Q: What are the two sequences?

A: The target is a tautomerase family protein from an unclassified Mesorhizobium, possibly one domain of it: MPLVDIVHPSGSVTEEQQERISERITAAAIAAEGLPDNARSRGIAVIAWHAADRVFVGGKPSDHPRFDVQVRAFAEALTHQRRVELVDQITEAFRAEGSDGRTVWCTFHPLQRGSFGAGGSLVSYDQVQAMTHD

The starting binder is a nanobody, numbered sequentially along its chain rather than by an antibody scheme: EVQLVESGGGLVQAGGSLRLSCAASGRTFSIDLIGWFRQAPGKERTFVARINLDSGSTYYADSVKGRFTISRDNAKNTVYLQMNSLKPEDTAIYYCAAFGLSSDGELEIYWGQGTQVTVSS

Predicted structure:
Amino acid sequence: MPLVDIVHPSGSVTEEQQERISERITAAAIAAEGLPDNARSRGIAVIAWHAADRVFVGGKPSDHPRFDVQVRAFAEALTHQRRVELVDQITEAFRAEGSDGRTVWCTFHPLQRGSFGAGGSLVSYDQVQAMTHD
Amino acid sequence: EVQLVESGGGLVQAGGSLRLSCAASGRTFSIDLIGWFRQAPGKERTFVARINLDSGSTYYADSVKGRFTISRDNAKNTVYLQMNSLKPEDTAIYYCAAFGLSSDGELEIYWGQGTQVTVSS
């Protein structure tokens, strides 16, 4: 289960760019969590785009797009190596759409056990692994 | 609604074998995965094994690979866990679980009442 929230300046990406970036981030997040690339894994990889009316850097309006990519995933999945790979793959997804890459910031928010609920129940990392593997 | 009833638990000596059964009843058509979790005293419930009812595909926790085998009898709506080479560390309450996850993120989990397995040295 990766939940990805992307804060972007209003108008900084087209719908088609969002679709391409979202596909690449979905594939990368699934791989980073050690999930197979299948319909079940993709069904729990959720990406939401949030337009910001104004973005400030150093207390001033930004003069170019900046992206804040917030990743929530199980702590068990977010090992150091998986975070390194995911930062690279997220950044490259934006570079492929013309971003500088240096303006793509990623934060990782590991979920401790008991911090994820779905379908009216708490769901663990072990349960997600059992549900997604072929 | 799906109901799950475990059976086959008991006391066994280390190195022995047991077979657990999980009988599913009610509406099982929306659920494609049935498996087992276990909870040792003072520990959290952890995954053991599960089987896909449609494909027969299996998935095991590393701690039980090669010792446990999960199987199905779709005619009886029953899933079995054959536990061989049992160790004292396998002592736990074993819970049958039925779960499904759609491509749209719809998630369902149903639990049985649990059956005790005790492995003595």
């Amino acid at each position: 289960m990766p939940l990805v929230d992307i804060v972007h300046p209003s108008g900084s990406v087209t719908e088609e760019q969002q679709e391409r970036i979202s596909e690449r981030i979905t594939a990368a997040a699934i791989a980073a969590e050690g999930l197979p690339d299948n319909a079940r894994s993709r069904g729990i990889a959720v990406i939401a785009w949030h337009a910001a009316d104004r973005v400030f850097v150093g207390g001033k309006p930004s003069d170019h797009p900046r992206f804040d990519v917030q990743v929530r995933a199980f702590a068990e999945a977010l090992t150091h190596q998986r975070r390194v790979e995911l930062v690279d793959q997220i950044t490259e997804a934006f570079r492929a759409e013309g971003s500088d890459g240096r303006t793509v910031w990623c934060t990782f928010h590991p979920l401790q056990r008991g911090s994820f609920g779905a379908g009216g129940s708490l769901v663990s990392y072990d349960q997600v692994q059992a549900m997604t593997h072929d | 609604e799906v109901q799950l009833v475990e059976s086959g638990g008991g006391l066994v000596q280390a190195g022995g074998s047991l077979r657990l059964s999980c009988a599913a009843s009610g509406r099982t058509f929306s659920i494609d995965l049935i498996g087992w979790f276990r909870q040792a005293p003072g520990k959290e419930r952890t995954f053991v094994a599960r089987i896909n009812l449609d494909s027969g595909s299996t998935y095991y926790a590393d701690s039980v690979k090669g010792r446990f085998t999960i199987s199905r009898d779709n005619a009886k709506n029953t899933v079995y866990l054959q536990m061989n080479s049992l160790k004292p560390e396998d002592t736990a309450i074993y819970y049958c679980a039925a779960f499904g996850l759609s491509s749209d993120g719809e998630l369902e989990i149903y639990w049985g009442q649990g059956t005790q397995v005790t492995v003595s040295s």

Q: Where does the nanobody sit?

A: It lies across two helical stretches of the target, A39 to I44 and D126 to T132, and neighboring loop residues including R113, V123 and H133. All structures and outcomes here are computed, not measured, with changes in binding reflecting how a structure prediction model rates each variant's interface. Each design is compared with the reference, the best so far.

Q: The binder's D32, in CDR1, forms a salt bridge with target R40. What does D32→S do?

A: It makes a far poorer predicted binder, with no reliable placement on the target. Serine is neutral, so losing the charge pairing is the likely cause.

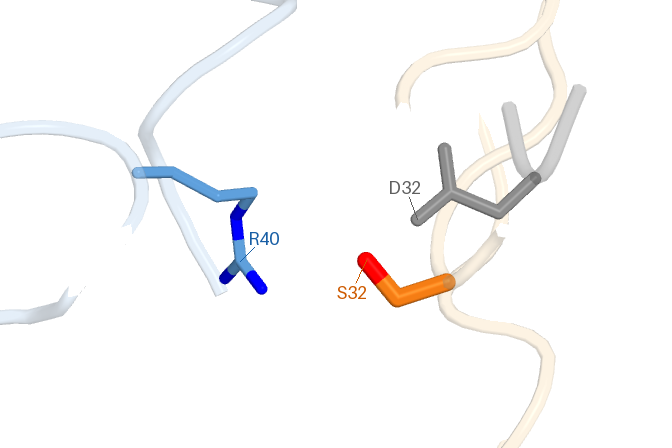
D32→S beside target R40, with the old side chain in gray, the new one in orange and target residues in blue. Throughout, dashed lines are the polar contacts of just the one model drawn; the text counts only contacts that most of the models share.

Q: In CDR3, L107 rests against target V123 and M131. How does L107→F fare?

A: The design is an equally good predicted binder, or nearly so. Phenylalanine keeps those contacts and reaches target I44 and A118, but touching more of this nonpolar patch brings no clear gain. Leucine stays.

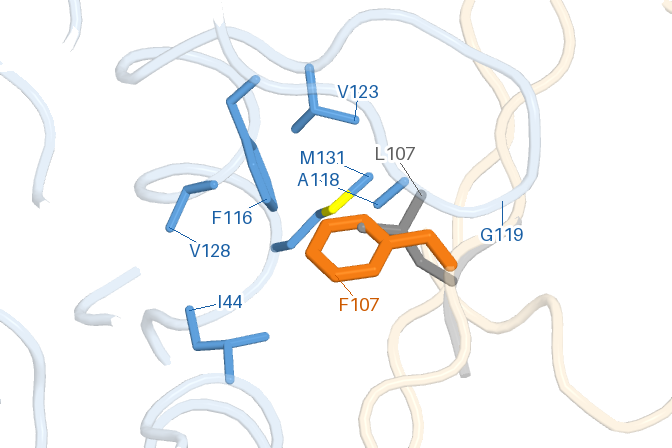
L107→F among target I44, A118, V123 and M131.

Q: What about D32→W, at the salt bridge with target R40?

A: This is a much poorer predicted binder, and its position is uncertain. Tryptophan can stack against arginine, but apparently that cannot replace the negative charge here.

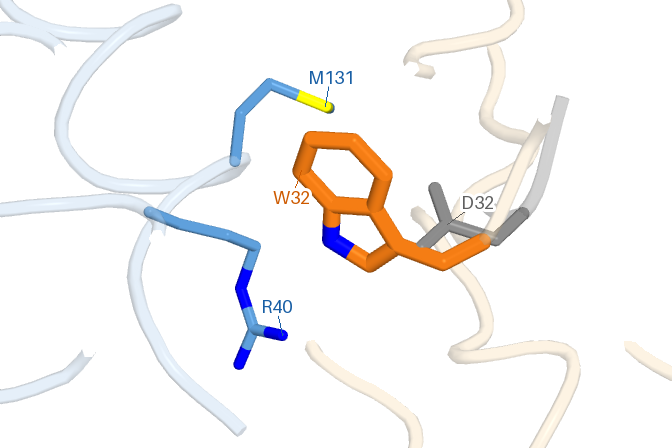
D32→W with target R40 and M131.

Q: Y59 in CDR2 lies against target A130 and H133, and L101 in CDR3 against target R40, I44 and M131. What if Y59→L and L101→I come together?

A: The pair gives a poorer predicted binder. L59 retains only A130, and I101 only R40. The nanobody moves, its L107 trading target V123 for I44 while its F99 and S103 lose contacts. The missing ring or isoleucine's earlier branching could spoil the fit, but their effects cannot be separated.

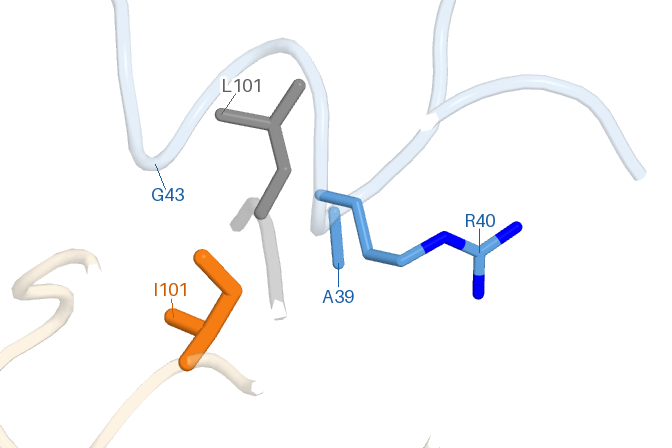
L101→I near target A39, R40 and G43, with the old binder laid onto the new pose.

Q: L33 in CDR1 touches target R40 and M131. What follows from L33→T?

A: A poorer predicted binder results. Threonine keeps M131 but loses R40, and as the nanobody resettles, its L101 leaves target R40 and I44. Despite new contacts elsewhere, a short polar side chain seems to fill this space inadequately.

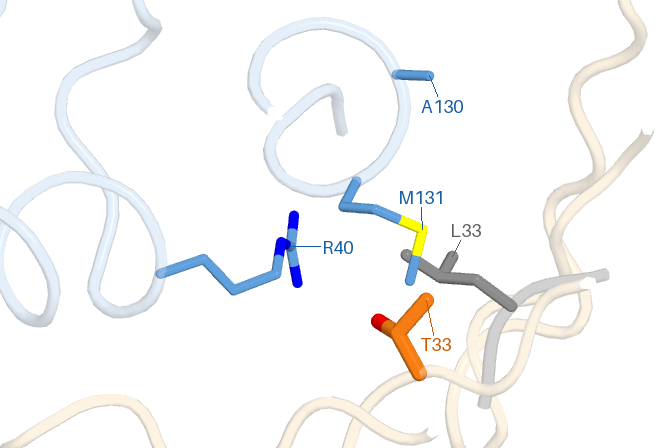
L33→T with target R40, A130 and M131.

Q: Next are Y59→R, where tyrosine meets target A130 and H133, and S102→N in CDR3, where serine grazes target G43. What happens?

A: Together they make a poorer predicted binder. R59 keeps H133 and hydrogen bonds to the target's D134 backbone but loses A130, while N102 finds no lasting partner. The nanobody repositions, its L101 slipping off target R40. Both Y59 replacements give up a contact, which may matter, though neither is tested alone.

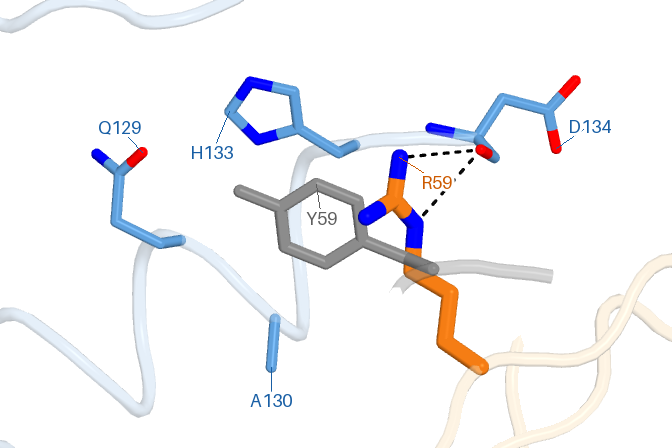
Y59→R with target Q129, A130, H133 and D134.

Q: And L33→W, where leucine sits against target R40 and M131?

A: That design is a far poorer predicted binder, with no dependable docking arrangement. The double ring is probably too bulky for the space.

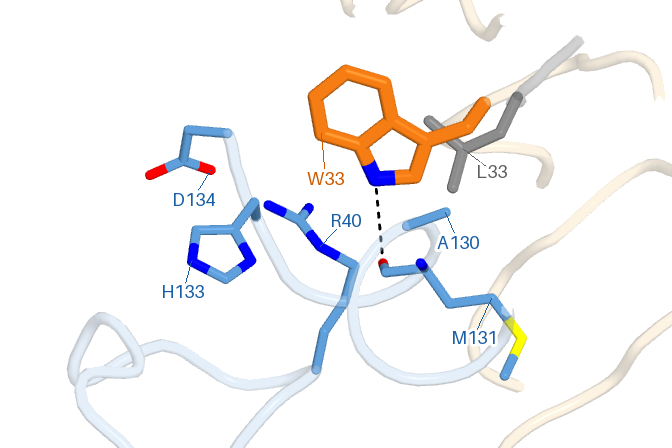
L33→W with target R40, A130, M131 and H133.

Q: S103 in CDR3 contacts target A39. Does S103→A change anything?

A: As a predicted binder, it is about level with the reference. Alanine still touches A39, suggesting the hydroxyl contributes little. The mutation is not kept.

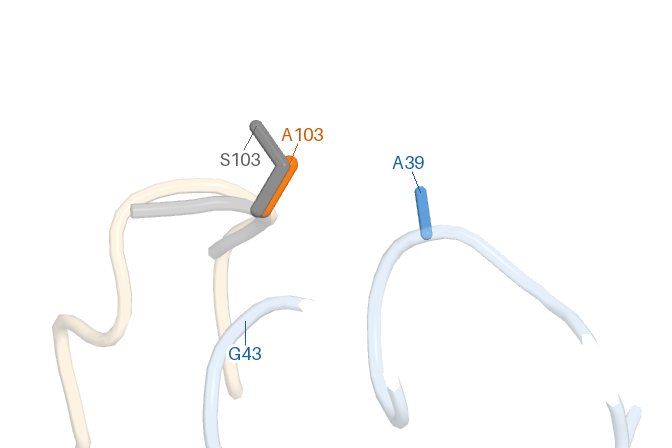
S103→A beside target A39 and G43.

Q: What about L33→F with F99→L? L33 touches target R40 and M131, and F99, in CDR3, touches target A130 and M131.

A: This is a better predicted binder and becomes the reference. F33 keeps both partners, while L99 keeps only M131. The binder gains backbone hydrogen bonds from F47 to target D126 and from L101 to target R40. Its L107 reaches target A118, and its I109 leaves target M131. Relocating the ring may improve the fit around M131, but neither mutation can be credited alone.

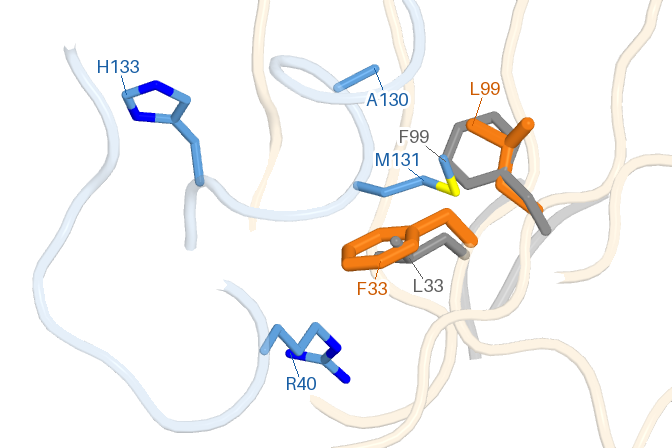
L33→F and F99→L with target R40, A130, M131 and H133.

Q: F33 now rests against target R40 and M131. What does F33→Y bring?

A: It yields a poorer predicted binder, although tyrosine retains both contacts and adds a hydrogen bond to the M131 backbone. The contacts do not explain this; perhaps burying the hydroxyl costs more than the bond repays.

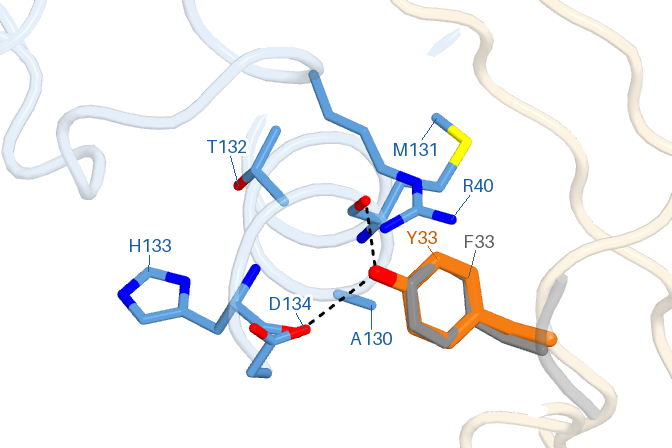
F33→Y with target R40, A130, M131 and T132.

Q: L107 currently meets target A118, V123 and M131. How does L107→M compare?

A: Methionine makes a better predicted binder and is carried forward. Its partners are unchanged, so contacts alone give no explanation. A flexible, unbranched chain may follow this surface more closely than leucine or the phenylalanine tried earlier.

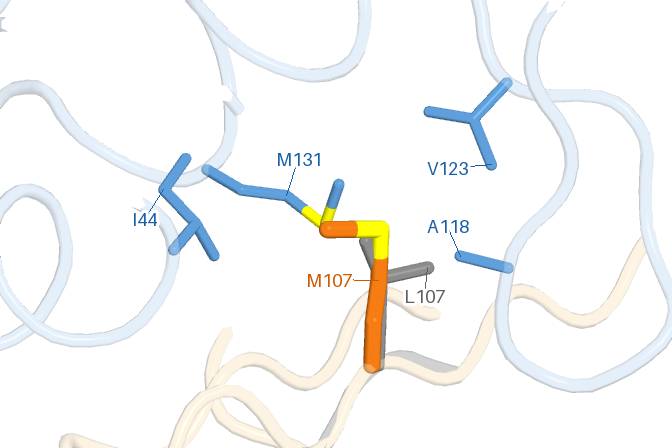
L107→M among target I44, A118, V123 and M131.

Q: G100 in CDR3 only brushes target M131. What comes of G100→L?

A: The design is a comparable predicted binder, so glycine remains. Leucine also makes only glancing contact, probably because it points away from the target. Added contacts from binder R50 to target A130 and binder W111 to target Q127 make no evident difference.

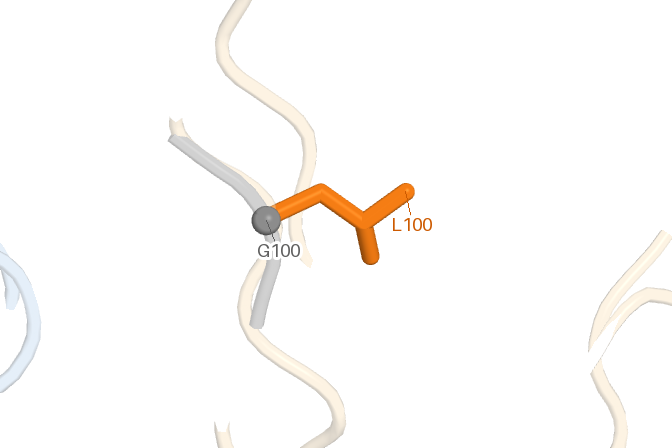
G100→L, with no target residue close enough to be drawn.

Q: In this reference, D32 both leans against target R40 and forms the salt bridge. What does D32→W do here?

A: Again it is a far poorer predicted binder, with no trustworthy placement. The improvements elsewhere apparently cannot compensate for losing the acidic partner of R40.

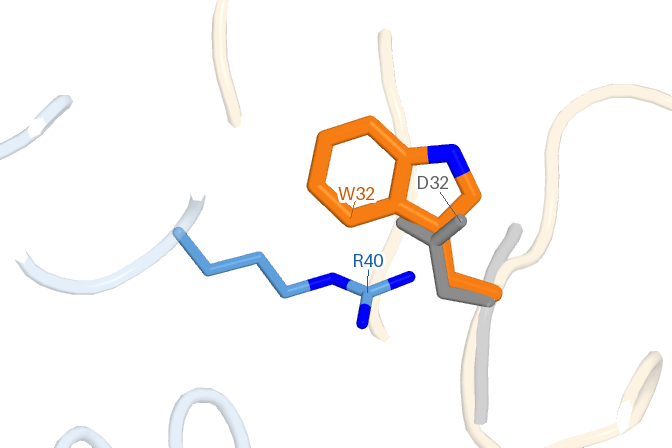
D32→W beside target R40, with the variant laid onto the earlier design's pose.

Q: What about S103→L, at the contact with target A39?

A: It is neither a clearly better nor a clearly poorer predicted binder, and serine stays. Leucine touches target R40 as well as A39, and binder W111 meets target Q127. With alanine also tolerated, this position seems undemanding.

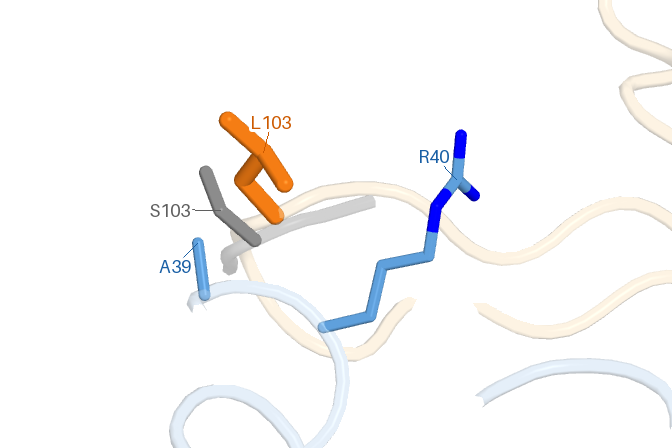
S103→L beside target A39 and R40.

Q: L101 nestles against target R40, I44 and M131, and its backbone hydrogen bonds to R40. How does L101→Q fare?

A: A much poorer predicted binder emerges, without a credible bound position. Glutamine could still offer the backbone bond, so the likely problem is a polar amide in a largely greasy space.

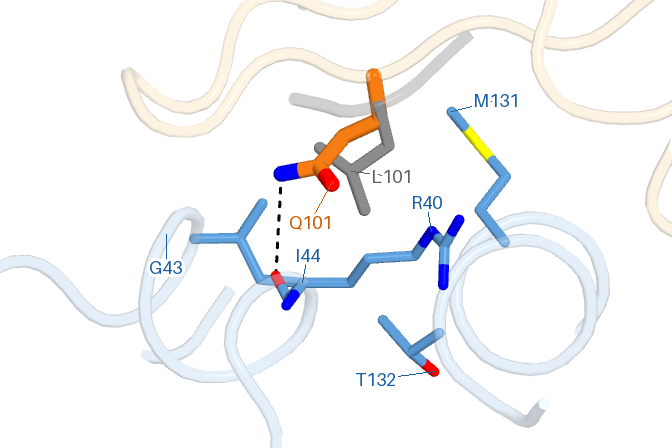
L101→Q among target R40, G43, I44 and M131.

Q: R50 in CDR2 hydrogen bonds to the backbone of target A130 and H133. What does R50→Y do?

A: The variant is a far poorer predicted binder, and where it would sit is unclear. Arginine can donate hydrogen bonds to several carbonyls near a helix end, an arrangement tyrosine probably cannot reproduce.

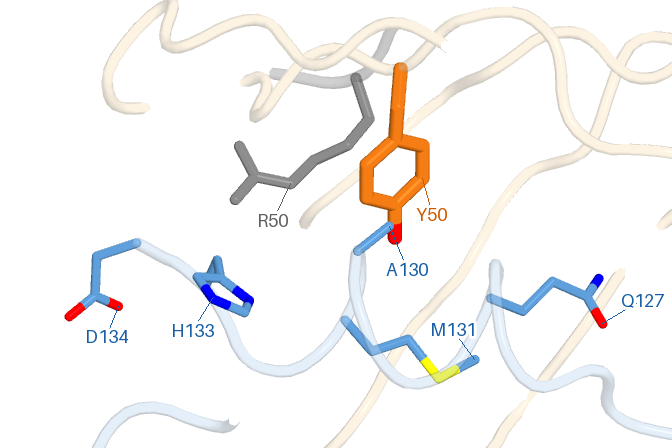
R50→Y with target A130, M131, H133 and D134.

Q: G105 in CDR3 skims target G43 and I44. What about G105→S?

A: Serine makes a poorer predicted binder, despite a new hydrogen bond to the G43 backbone. The contacts leave this unexplained, though the loop may need glycine's flexibility or small size.

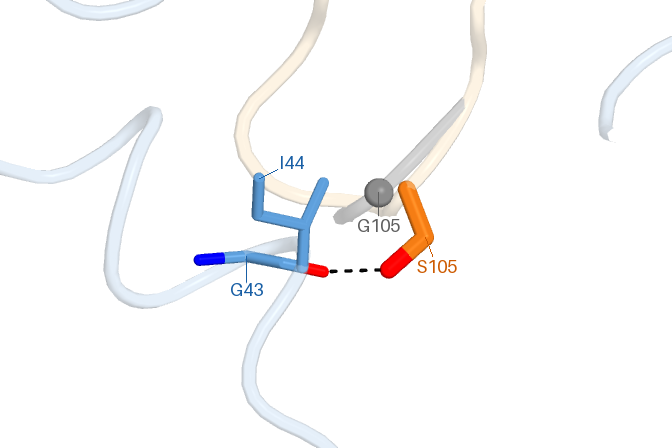
G105→S beside target G43 and I44.

Q: I109 in CDR3 lies against target V123 and Q127. What results from I109→T?

A: This design is a better predicted binder and becomes the reference. Threonine gives up that packing and hydrogen bonds to Q127. It keeps isoleucine's branched shape, and its hydroxyl plausibly suits the neighboring amide better.

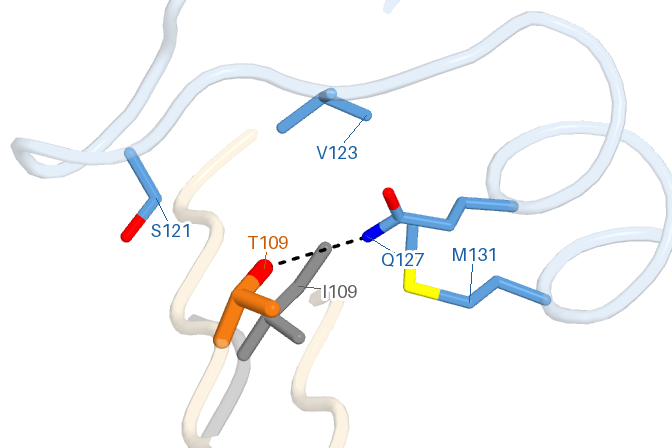
I109→T with target S121, V123, Q127 and M131.

Q: Which design is best overall?

A: The one carrying L33→F, F99→L, L107→M and I109→T is a far better predicted binder than the start, with a confidently modelled interface: EVQLVESGGGLVQAGGSLRLSCAASGRTFSIDFIGWFRQAPGKERTFVARINLDSGSTYYADSVKGRFTISRDNAKNTVYLQMNSLKPEDTAIYYCAALGLSSDGEMETYWGQGTQVTVSS

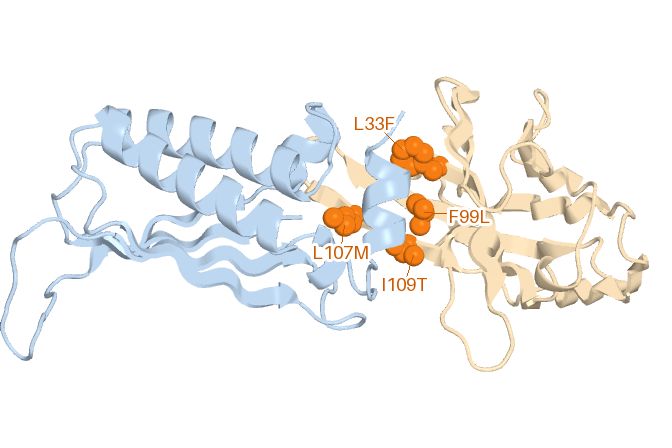
The whole final complex, with the target in pale blue, the binder in pale orange and side chains that differ from the start as orange spheres.

Q: What does this target want from a binder?

A: The predictions favor polar anchors around a closely fitted nonpolar center. The binder's anchors are acidic D32 for target R40 and R50 for the target backbone at A130 and H133, supplemented by T109's hydroxyl for target Q127. In the center, binder F33, L99 and L101 surround target M131, while flexible M107 covers target I44, F116, A118 and V123. Binder Y59 seems worth keeping against target A130 and H133, though that evidence comes from paired mutations. Binder positions 100 and 103 tolerate the replacements tried.

The predictions disfavor removing the charge at binder position 32, putting tyrosine at 50, placing threonine, tyrosine or tryptophan at 33, making 101 polar, or giving 105 a serine. Extra contacts or hydrogen bonds alone are no assurance of better predicted binding: each side chain needs to suit the size and polarity of the space it occupies.